Designing an antibody Fv against a Cryobacterium DNA-binding protein

A protein surface that mixes nonpolar side chains, charges and exposed backbone poses a chemical problem: a binder must cover the oily parts without leaving polar groups stripped of water and unpartnered. The target here, a DNA-binding protein from an unclassified Cryobacterium, presents such a surface.

Target sequence: MRTYNGPRALTPAEVAEKTGFAAQTLANWRGLGKGPAFYKVGRLVRYDEVILDAWIAELRGGPTPKPHKNPTTPHN

Starting antibody Fv: VH: EVQLVESGGGLVQPGGSLRLSCAASGFPLELMYIHWVRQAPGKGLEWVAATLAYLGDTTYADSVKGRFTISADTSKNTAYLQMNSLRAEDTAVYYCARESPMFNNLLAYWGQGTLVTVSS VL: DIQMTQSPSSLSASVGDRVTITCRASQSIGDDLAWYQQKPGKAPKLLIYSASTLQSGVPSRFSGSRSGTDFTLTISSLQPEDFATYYCQQYRSGTTFGQGTKVEIK

Modelled complex:
Amino acid sequence: MRTYNGPRALTPAEVAEKTGFAAQTLANWRGLGKGPAFYKVGRLVRYDEVILDAWIAELRGGPTPKPHKNPTTPHN
Amino acid sequence: EVQLVESGGGLVQPGGSLRLSCAASGFPLELMYIHWVRQAPGKGLEWVAATLAYLGDTTYADSVKGRFTISADTSKNTAYLQMNSLRAEDTAVYYCARESPMFNNLLAYWGQGTLVTVSS
Amino acid sequence: DIQMTQSPSSLSASVGDRVTITCRASQSIGDDLAWYQQKPGKAPKLLIYSASTLQSGVPSRFSGSRSGTDFTLTISSLQPEDFATYYCQQYRSGTTFGQGTKVEIK
Repeated sequence: MRTYNGPRALTPAEVAEKTGFAAQTLANWRGLGKGPAFYKVGRLVRYDEVILDAWIAELRGGPTPKPHKNPTTPHN
Repeated sequence: EVQLVESGGGLVQPGGSLRLSCAASGFPLELMYIHWVRQAPGKGLEWVAATLAYLGDTTYADSVKGRFTISADTSKNTAYLQMNSLRAEDTAVYYCARESPMFNNLLAYWGQGTLVTVSS
Repeated sequence: DIQMTQSPSSLSASVGDRVTITCRASQSIGDDLAWYQQKPGKAPKLLIYSASTLQSGVPSRFSGSRSGTDFTLTISSLQPEDFATYYCQQYRSGTTFGQGTKVEIK
């Protein structure tokens, strides 16, 4: 039996599921220097879940976004 | 509610060392990018260094590489700037700042600054 | 490296004047430009990000605009509390500040 004790690395699709943002929005944000911090393993994009959770917490405590169906620009 | 407080500035001779602290409250410091920015008396702002301590993602301006080291102590929610081989041109007010959560490198929160004077 | 050329380095103005400050980026940065206000002895305060978006709590007399790599901060009617030094900052690639513009009482 193997156990992994490291932080959970999420794919963009998993982040989209967790946050409710569209995967395309997350991709656009990466190209624009926006959104949660990410890293790459080769060409693969990964998000650290601890960093993502901190980012989500900051959004809840920061400026309140207006409710809408699509997170859109100027920057989501 | 987000606060940053710098300390540790003072007078030091050329070639000396000094360690600055940036104590954070209202957020877990190691999980956000923390920047150091300095301002020489009567001059503009100069970016010095940044770190995301949890991931070990640390960068420095060319003017300070090899002389300055940024670190963090998560138990104290504090970042540090260790400054070695100090020169007269390092004389400045040193600010720590935290990024906006939405934009890389956008410095939304600033401390009050701490003065470092490098003089014989 | 992306360089920010800010002008003028200083200006004198009266309360009620329209004030315009410009920054030019050495290469394309899209809308990744911020404006800061700094008063003596204080840290910079973020006024505008994304070239034209006002930070929460910033008075509507402040505005920002972009034309290509040229960026403008405008104060539509200068108030006594607006005498300060203003900095632009690009955040597309790393962090680079303009050299600042001091706005003084005429």

All structures and binding effects described here are predicted by computation, and none is measured in a laboratory. Residues are numbered sequentially along each chain, not by an antibody convention. Each variant is made from the running best, initially the starting design, which has no reliably modelled position on the target.

1. Changing heavy-chain Pro101 to Val, in the CDR-H3 loop, is predicted to diminish binding. Valine lifts proline's restraint on the backbone, but neither design docks convincingly, so contacts cannot explain the loss.

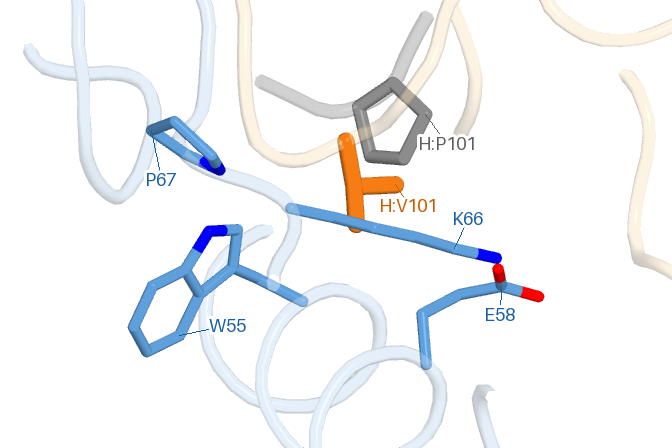
Heavy-chain Pro101 to Val is shown with the old side chain gray, the new one orange, and target Trp55, Glu58, Lys66 and Pro67 blue. Dashes in these pictures mark polar contacts in a single prediction; the text follows the consensus of the predictions, so the two can differ.

2. With heavy-chain Tyr54 to Thr, in CDR-H2, the variant scores below the starting design. A small hydroxyl-bearing side chain replaces an aromatic one, and both the binding mode and the cause of the decline remain uncertain.

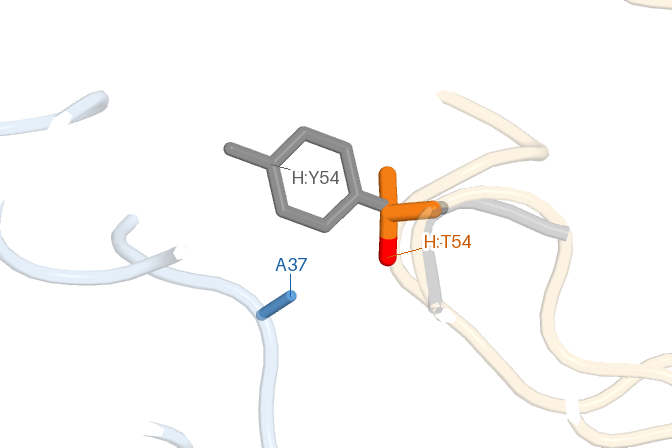
Heavy-chain Tyr54 to Thr appears near target Ala37, with the old binder overlaid on the new pose.

3. Light-chain Arg92 to Phe, in CDR-L3, is predicted to diminish binding. Trading a positive charge for a nonpolar ring leaves the complex undefined, with no dependable contacts to interpret.

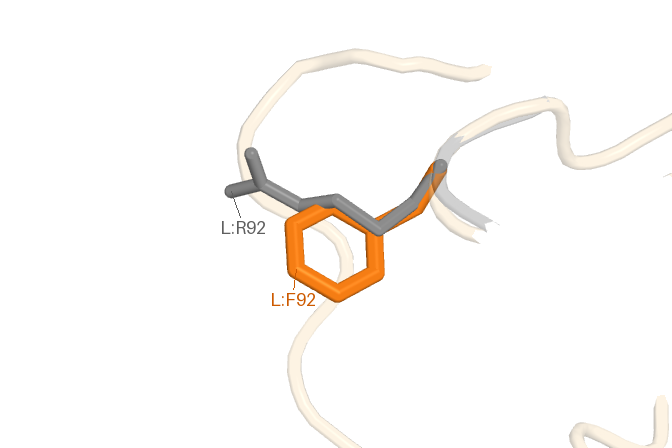
Light-chain Arg92 to Phe is shown in an overlay, with no target residue near enough to draw.

4. Heavy-chain Tyr54 to Arg is predicted to boost binding greatly. A well-defined complex emerges, in which the arginine forms a salt bridge with target Asp48 and lies against target Val50 and Ile51. Arginine probably suits this spot because its charged tip pairs with the acid while its long stem covers the neighbouring nonpolar surface. This variant becomes the running best.

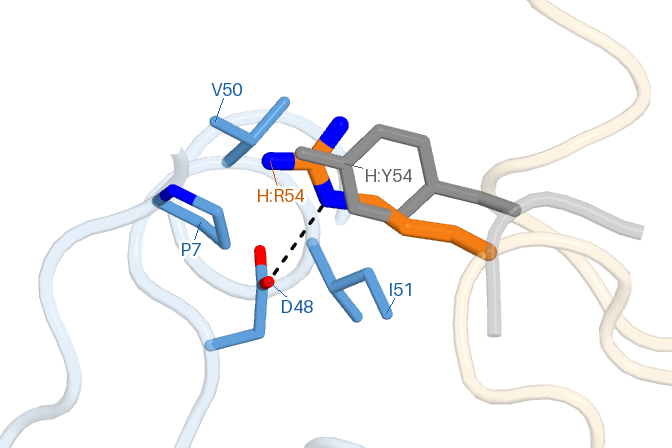
Heavy-chain Tyr54 to Arg is shown with target Pro7, Asp48, Val50 and Ile51.

5. The variant with heavy-chain Leu55 to Tyr, in CDR-H2, scores far below the running best. Leucine rests against target Tyr39 and Ile51, whereas with tyrosine the antibody cannot be placed reliably. A rigid ring with a polar tip may fit this largely nonpolar patch poorly.

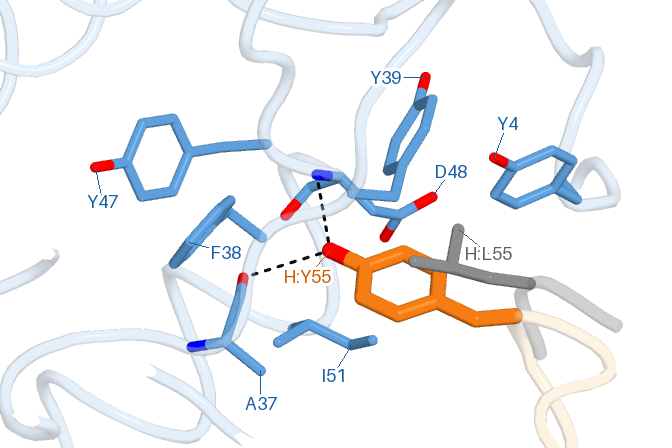
Heavy-chain Leu55 to Tyr appears among target residues including Phe38, Tyr39 and Ile51.

6. Together, heavy-chain Arg54 to Tyr, heavy-chain Leu55 to Ala and light-chain Thr53 to Asn are predicted to diminish binding sharply. The heavy-chain changes remove the charge paired with target Asp48 and trim the side chain touching target Tyr39 and Ile51, while the threonine, in CDR-L2, has no consistent contact to lose. Docking becomes uncertain, which undoing variant 4 could explain by itself.

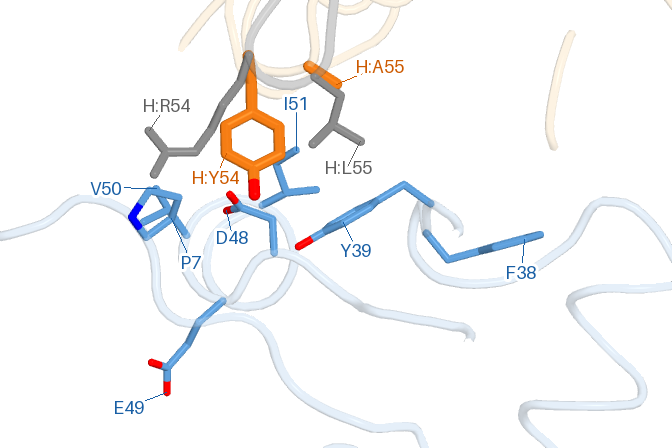
Heavy-chain Arg54 to Tyr and Leu55 to Ala are overlaid on the earlier pose near target Tyr39, Asp48 and Ile51.

7. Combining heavy-chain Leu31 to Phe, Leu52 to Tyr and Asn104 to Phe gives a variant that scores far below the running best. Beforehand, Leu31 in CDR-H1 touches target Val50 and Ala54, Leu52 in CDR-H2 meets target Ile51, and Asn104 in CDR-H3 shares a backbone hydrogen bond with target Gly33. Afterwards no clear binding mode remains, perhaps because the rings crowd the interface.

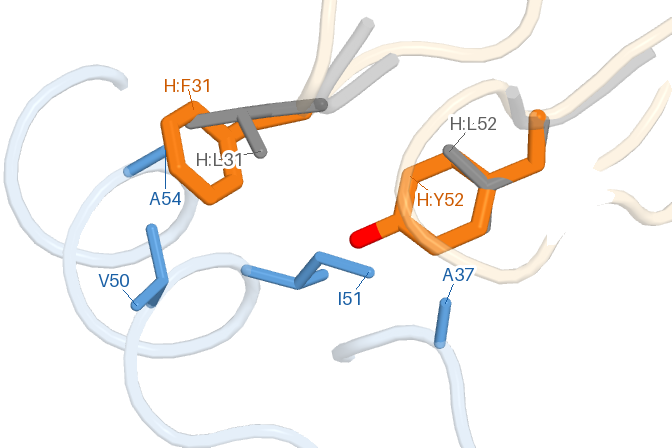
Heavy-chain Leu31 to Phe and Leu52 to Tyr are overlaid on the earlier pose near target Val50, Ile51 and Ala54.

8. Heavy-chain Leu52 to Ile, Met102 to Asp and Asn104 to Leu are predicted to diminish binding greatly. In the running best, Leu52 touches target Ile51, and the backbones at 102 and 104 hydrogen-bond to target Gly35 and Gly33. The variant has no trustworthy placement. Burying aspartate's charge may be costly, although that change is not tested alone.

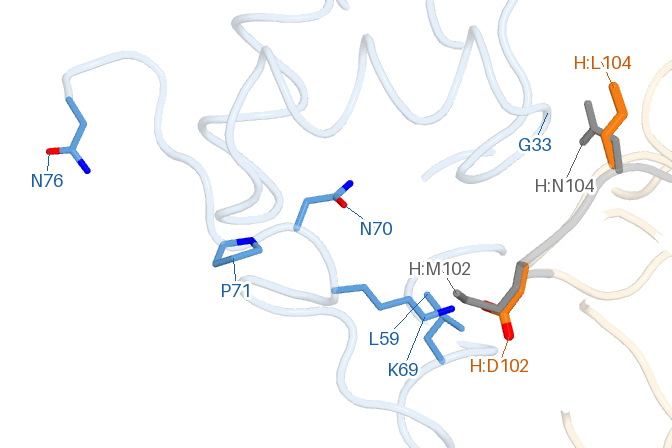
Heavy-chain Met102 to Asp and Asn104 to Leu appear with target residues including Gly33, Leu59 and Lys69.

9. With heavy-chain Arg54 to Gln, the design scores far below the running best. Glutamine is fairly long and polar but cannot form the salt bridge to target Asp48, and the defined complex is lost. Alongside the tyrosine and threonine results, this suggests that positive charge matters here.

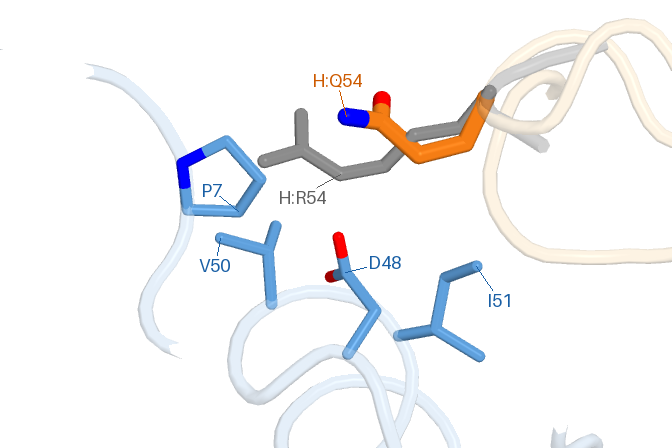
Heavy-chain Arg54 to Gln is overlaid on the earlier pose beside target Asp48, Val50 and Ile51.

10. A variant carrying heavy-chain Arg98 to Asn, Pro101 to Ile and Asn104 to Ser scores far below the running best. The original CDR-H3 residues supply, respectively, a salt bridge to target Glu58, a backbone hydrogen bond to target Trp55 and backbone pairing with target Gly33. The new loop yields no reliable complex, possibly because the charge pair is gone, though the effects cannot be separated.

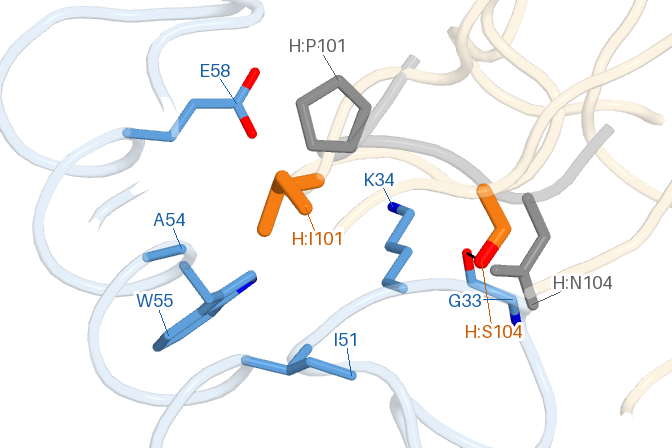
Heavy-chain Pro101 to Ile and Asn104 to Ser appear with target residues including Gly33, Trp55 and Glu58.

11. Changing heavy-chain Leu55 to Val is predicted to diminish binding steeply. Leucine reaches target Tyr39 and Ile51, but with valine the docking is unresolved. Both are nonpolar, so valine may simply be too short.

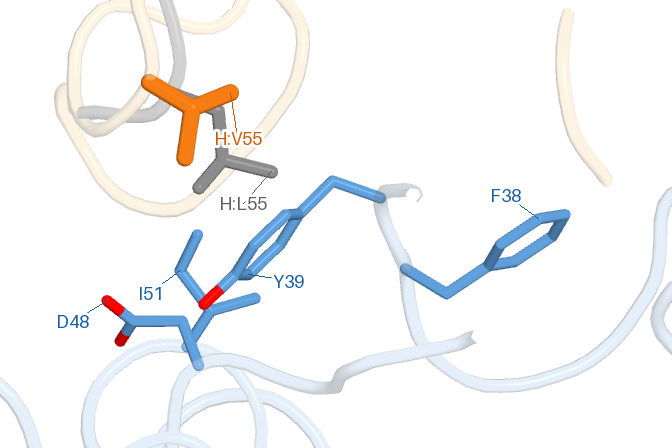
Heavy-chain Leu55 to Val is overlaid on the earlier pose near target Phe38, Tyr39, Asp48 and Ile51.

12. With heavy-chain Leu31 to Thr, Leu55 to Phe and Phe103 to Met, the variant scores below the running best. Thr31 keeps leucine's contacts and adds target Ile51. Phe55 spreads beyond target Tyr39 and Ile51 to Ala37, Phe38 and Asp48, while Met103, in CDR-H3, preserves the contact with target Lys34. The contacts do not explain the decline: touching more residues need not mean fitting better.

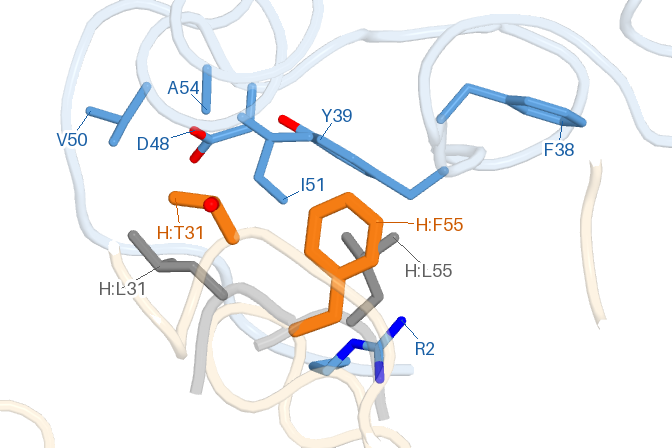
Heavy-chain Leu55 to Phe and Leu31 to Thr appear with target residues including Tyr39, Val50, Ile51 and Ala54.

13. Heavy-chain Glu99 to Asn, in CDR-H3, is predicted to boost binding. Neither residue touches the target consistently, but the antibody shifts and light-chain Arg92 comes to rest on target Leu32. The benefit seems indirect, perhaps through altered loop shape or reduced negative charge. The change joins heavy-chain Arg54 in the running best.

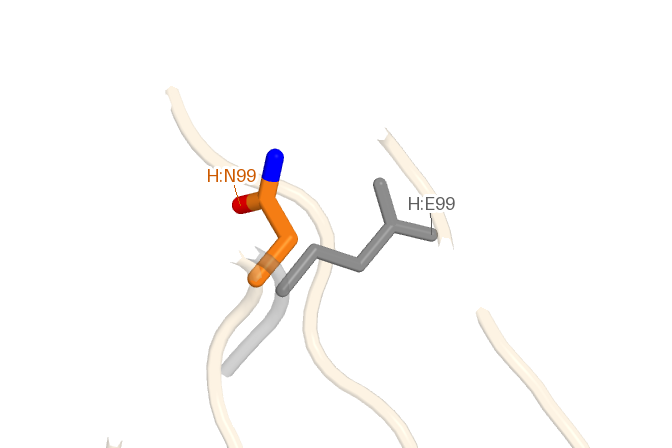
Heavy-chain Glu99 to Asn is shown with no target residue near enough to draw.

14. The variant with heavy-chain Leu31 to Tyr scores below the running best. Tyrosine still meets target Val50 and Ala54, but heavy-chain Leu52 loses its contact with target Ile51. The larger ring may disturb the seating of the neighbouring loop.

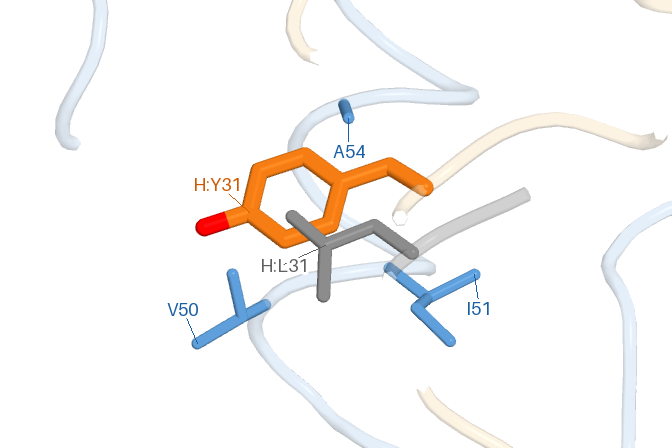
Heavy-chain Leu31 to Tyr is shown beside target Val50, Ile51 and Ala54.

15. Heavy-chain Leu55 to Phe and Arg98 to His, with light-chain Asp32 to Glu, are predicted to diminish binding greatly. In the running best, Leu55 touches target Ala37, Tyr39 and Ile51, Arg98 pairs with target Glu58, and Asp32 in CDR-L1 grazes target Lys34. The variant cannot be placed with confidence. Histidine, shorter and mostly neutral, is probably a poor substitute in the salt bridge, but the other changes may contribute.

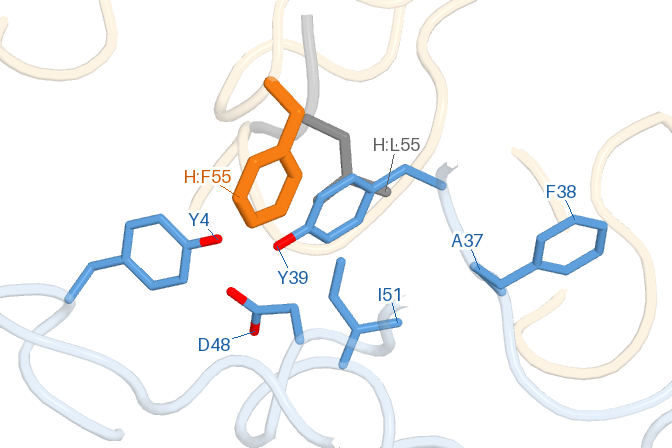
Heavy-chain Leu55 to Phe appears among target residues including Ala37, Tyr39 and Ile51.

16. Together, heavy-chain Met32 to Trp, Pro101 to Val and Asn104 to Leu are predicted to boost binding. In CDR-H1, Met32 touches only target Glu58, whereas Trp32 also covers target Ala54 and Trp55. Val101 retains the backbone hydrogen bond to target Trp55 and extends its packing from target Glu58 to Trp55 and Leu59. Leu104 keeps the backbone pairing with target Gly33 and adds target Ala37. As the antibody shifts, heavy-chain Leu31 gains contact with target Ile51, and heavy-chain Met102 with target Lys34. Broader nonpolar packing around intact hydrogen bonds probably helps, but no single change can be credited. The valine and leucine also occur in the lower-scoring variants 1 and 8, respectively, so context appears important. All three changes are carried forward.

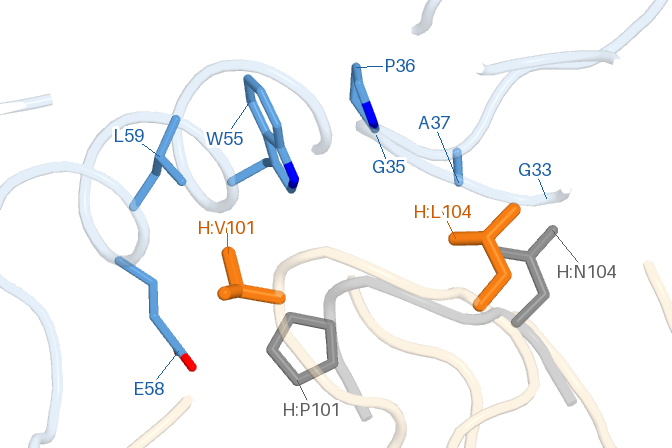
Heavy-chain Pro101 to Val and Asn104 to Leu appear with target residues including Gly33, Ala37, Trp55 and Leu59.

17. A variant combining heavy-chain Leu31 to Phe, Leu55 to Gln and Met102 to Leu scores far below the running best. The original leucines cover target Tyr39, Val50, Ile51 and Ala54, while Met102 lies against target Trp29 and Lys34 and hydrogen-bonds to target Gly35. No dependable binding mode remains. Added bulk at 31, polarity at 55 or branching at 102 could each be responsible.

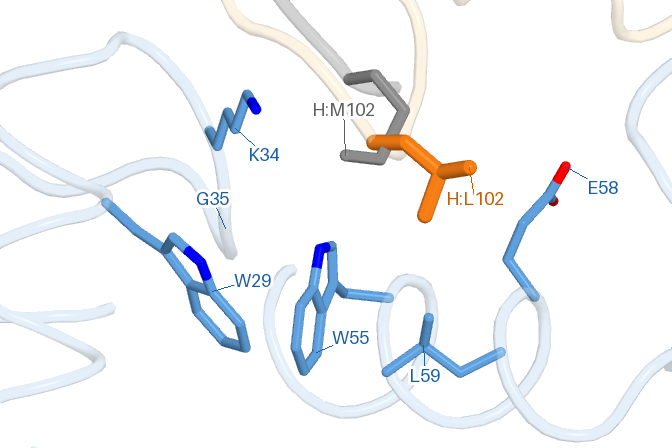
Heavy-chain Met102 to Leu is shown with target residues including Trp29, Lys34 and Gly35.

18. With heavy-chain Leu55 to Ile, the variant scores about level with the running best. Isoleucine keeps the contact with target Tyr39 but loses that with target Ile51, suggesting that a nonpolar side chain of this size matters more than its exact contacts. The running best retains leucine.

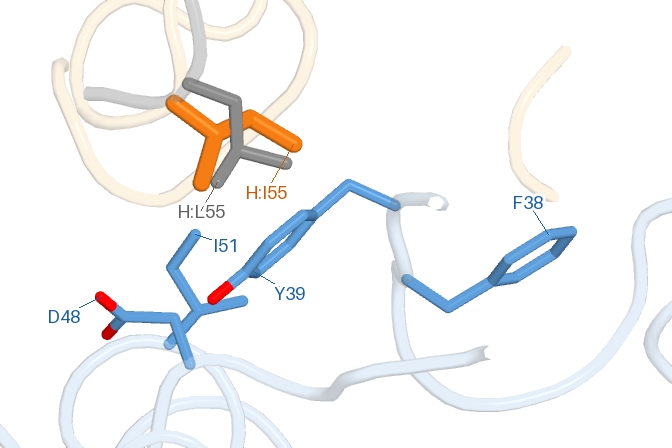
Heavy-chain Leu55 to Ile is shown beside target Phe38, Tyr39, Asp48 and Ile51.

The best design overall is variant 16, which scores far above the start and has a confidently modelled interface. It carries heavy-chain Met32 to Trp, Tyr54 to Arg, Glu99 to Asn, Pro101 to Val and Asn104 to Leu.

Final antibody Fv: VH: EVQLVESGGGLVQPGGSLRLSCAASGFPLELWYIHWVRQAPGKGLEWVAATLARLGDTTYADSVKGRFTISADTSKNTAYLQMNSLRAEDTAVYYCARNSVMFLNLLAYWGQGTLVTVSS VL: DIQMTQSPSSLSASVGDRVTITCRASQSIGDDLAWYQQKPGKAPKLLIYSASTLQSGVPSRFSGSRSGTDFTLTISSLQPEDFATYYCQQYRSGTTFGQGTKVEIK

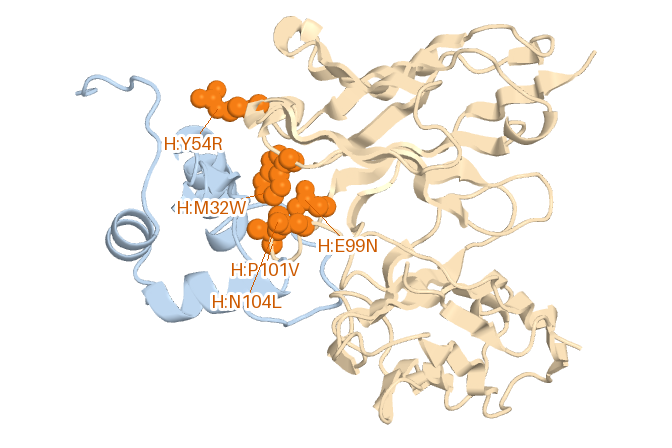
The final complex shows the target in pale blue, the binder in pale orange and the side chains that differ from the start as orange spheres.

The predictions favor a binder that covers the target helix from Val50 to Leu59 with nonpolar side chains and pairs an arginine with the acid near each end. Heavy-chain Arg54 at target Asp48 has the clearest support, while heavy-chain Arg98 at target Glu58 is tested only in combinations. Heavy-chain Leu31, Trp32, Leu52 and Val101 supply the packing, with leucine or isoleucine at heavy-chain 55 against target Tyr39.

The favored CDR-H3 lays nonpolar Met102, Phe103 and Leu104 along the target loop from Gly33 to Gly35, hydrogen-bonds to its backbone, and has asparagine rather than glutamate at 99. Heavy-chain Val2 and light-chain Ser56 add untested contacts with target Pro63 and Pro65, respectively. On the heavy chain, the predictions argue against neutral replacements for the two arginines, aromatic rings at 31, and shorter, polar or aromatic side chains at 55.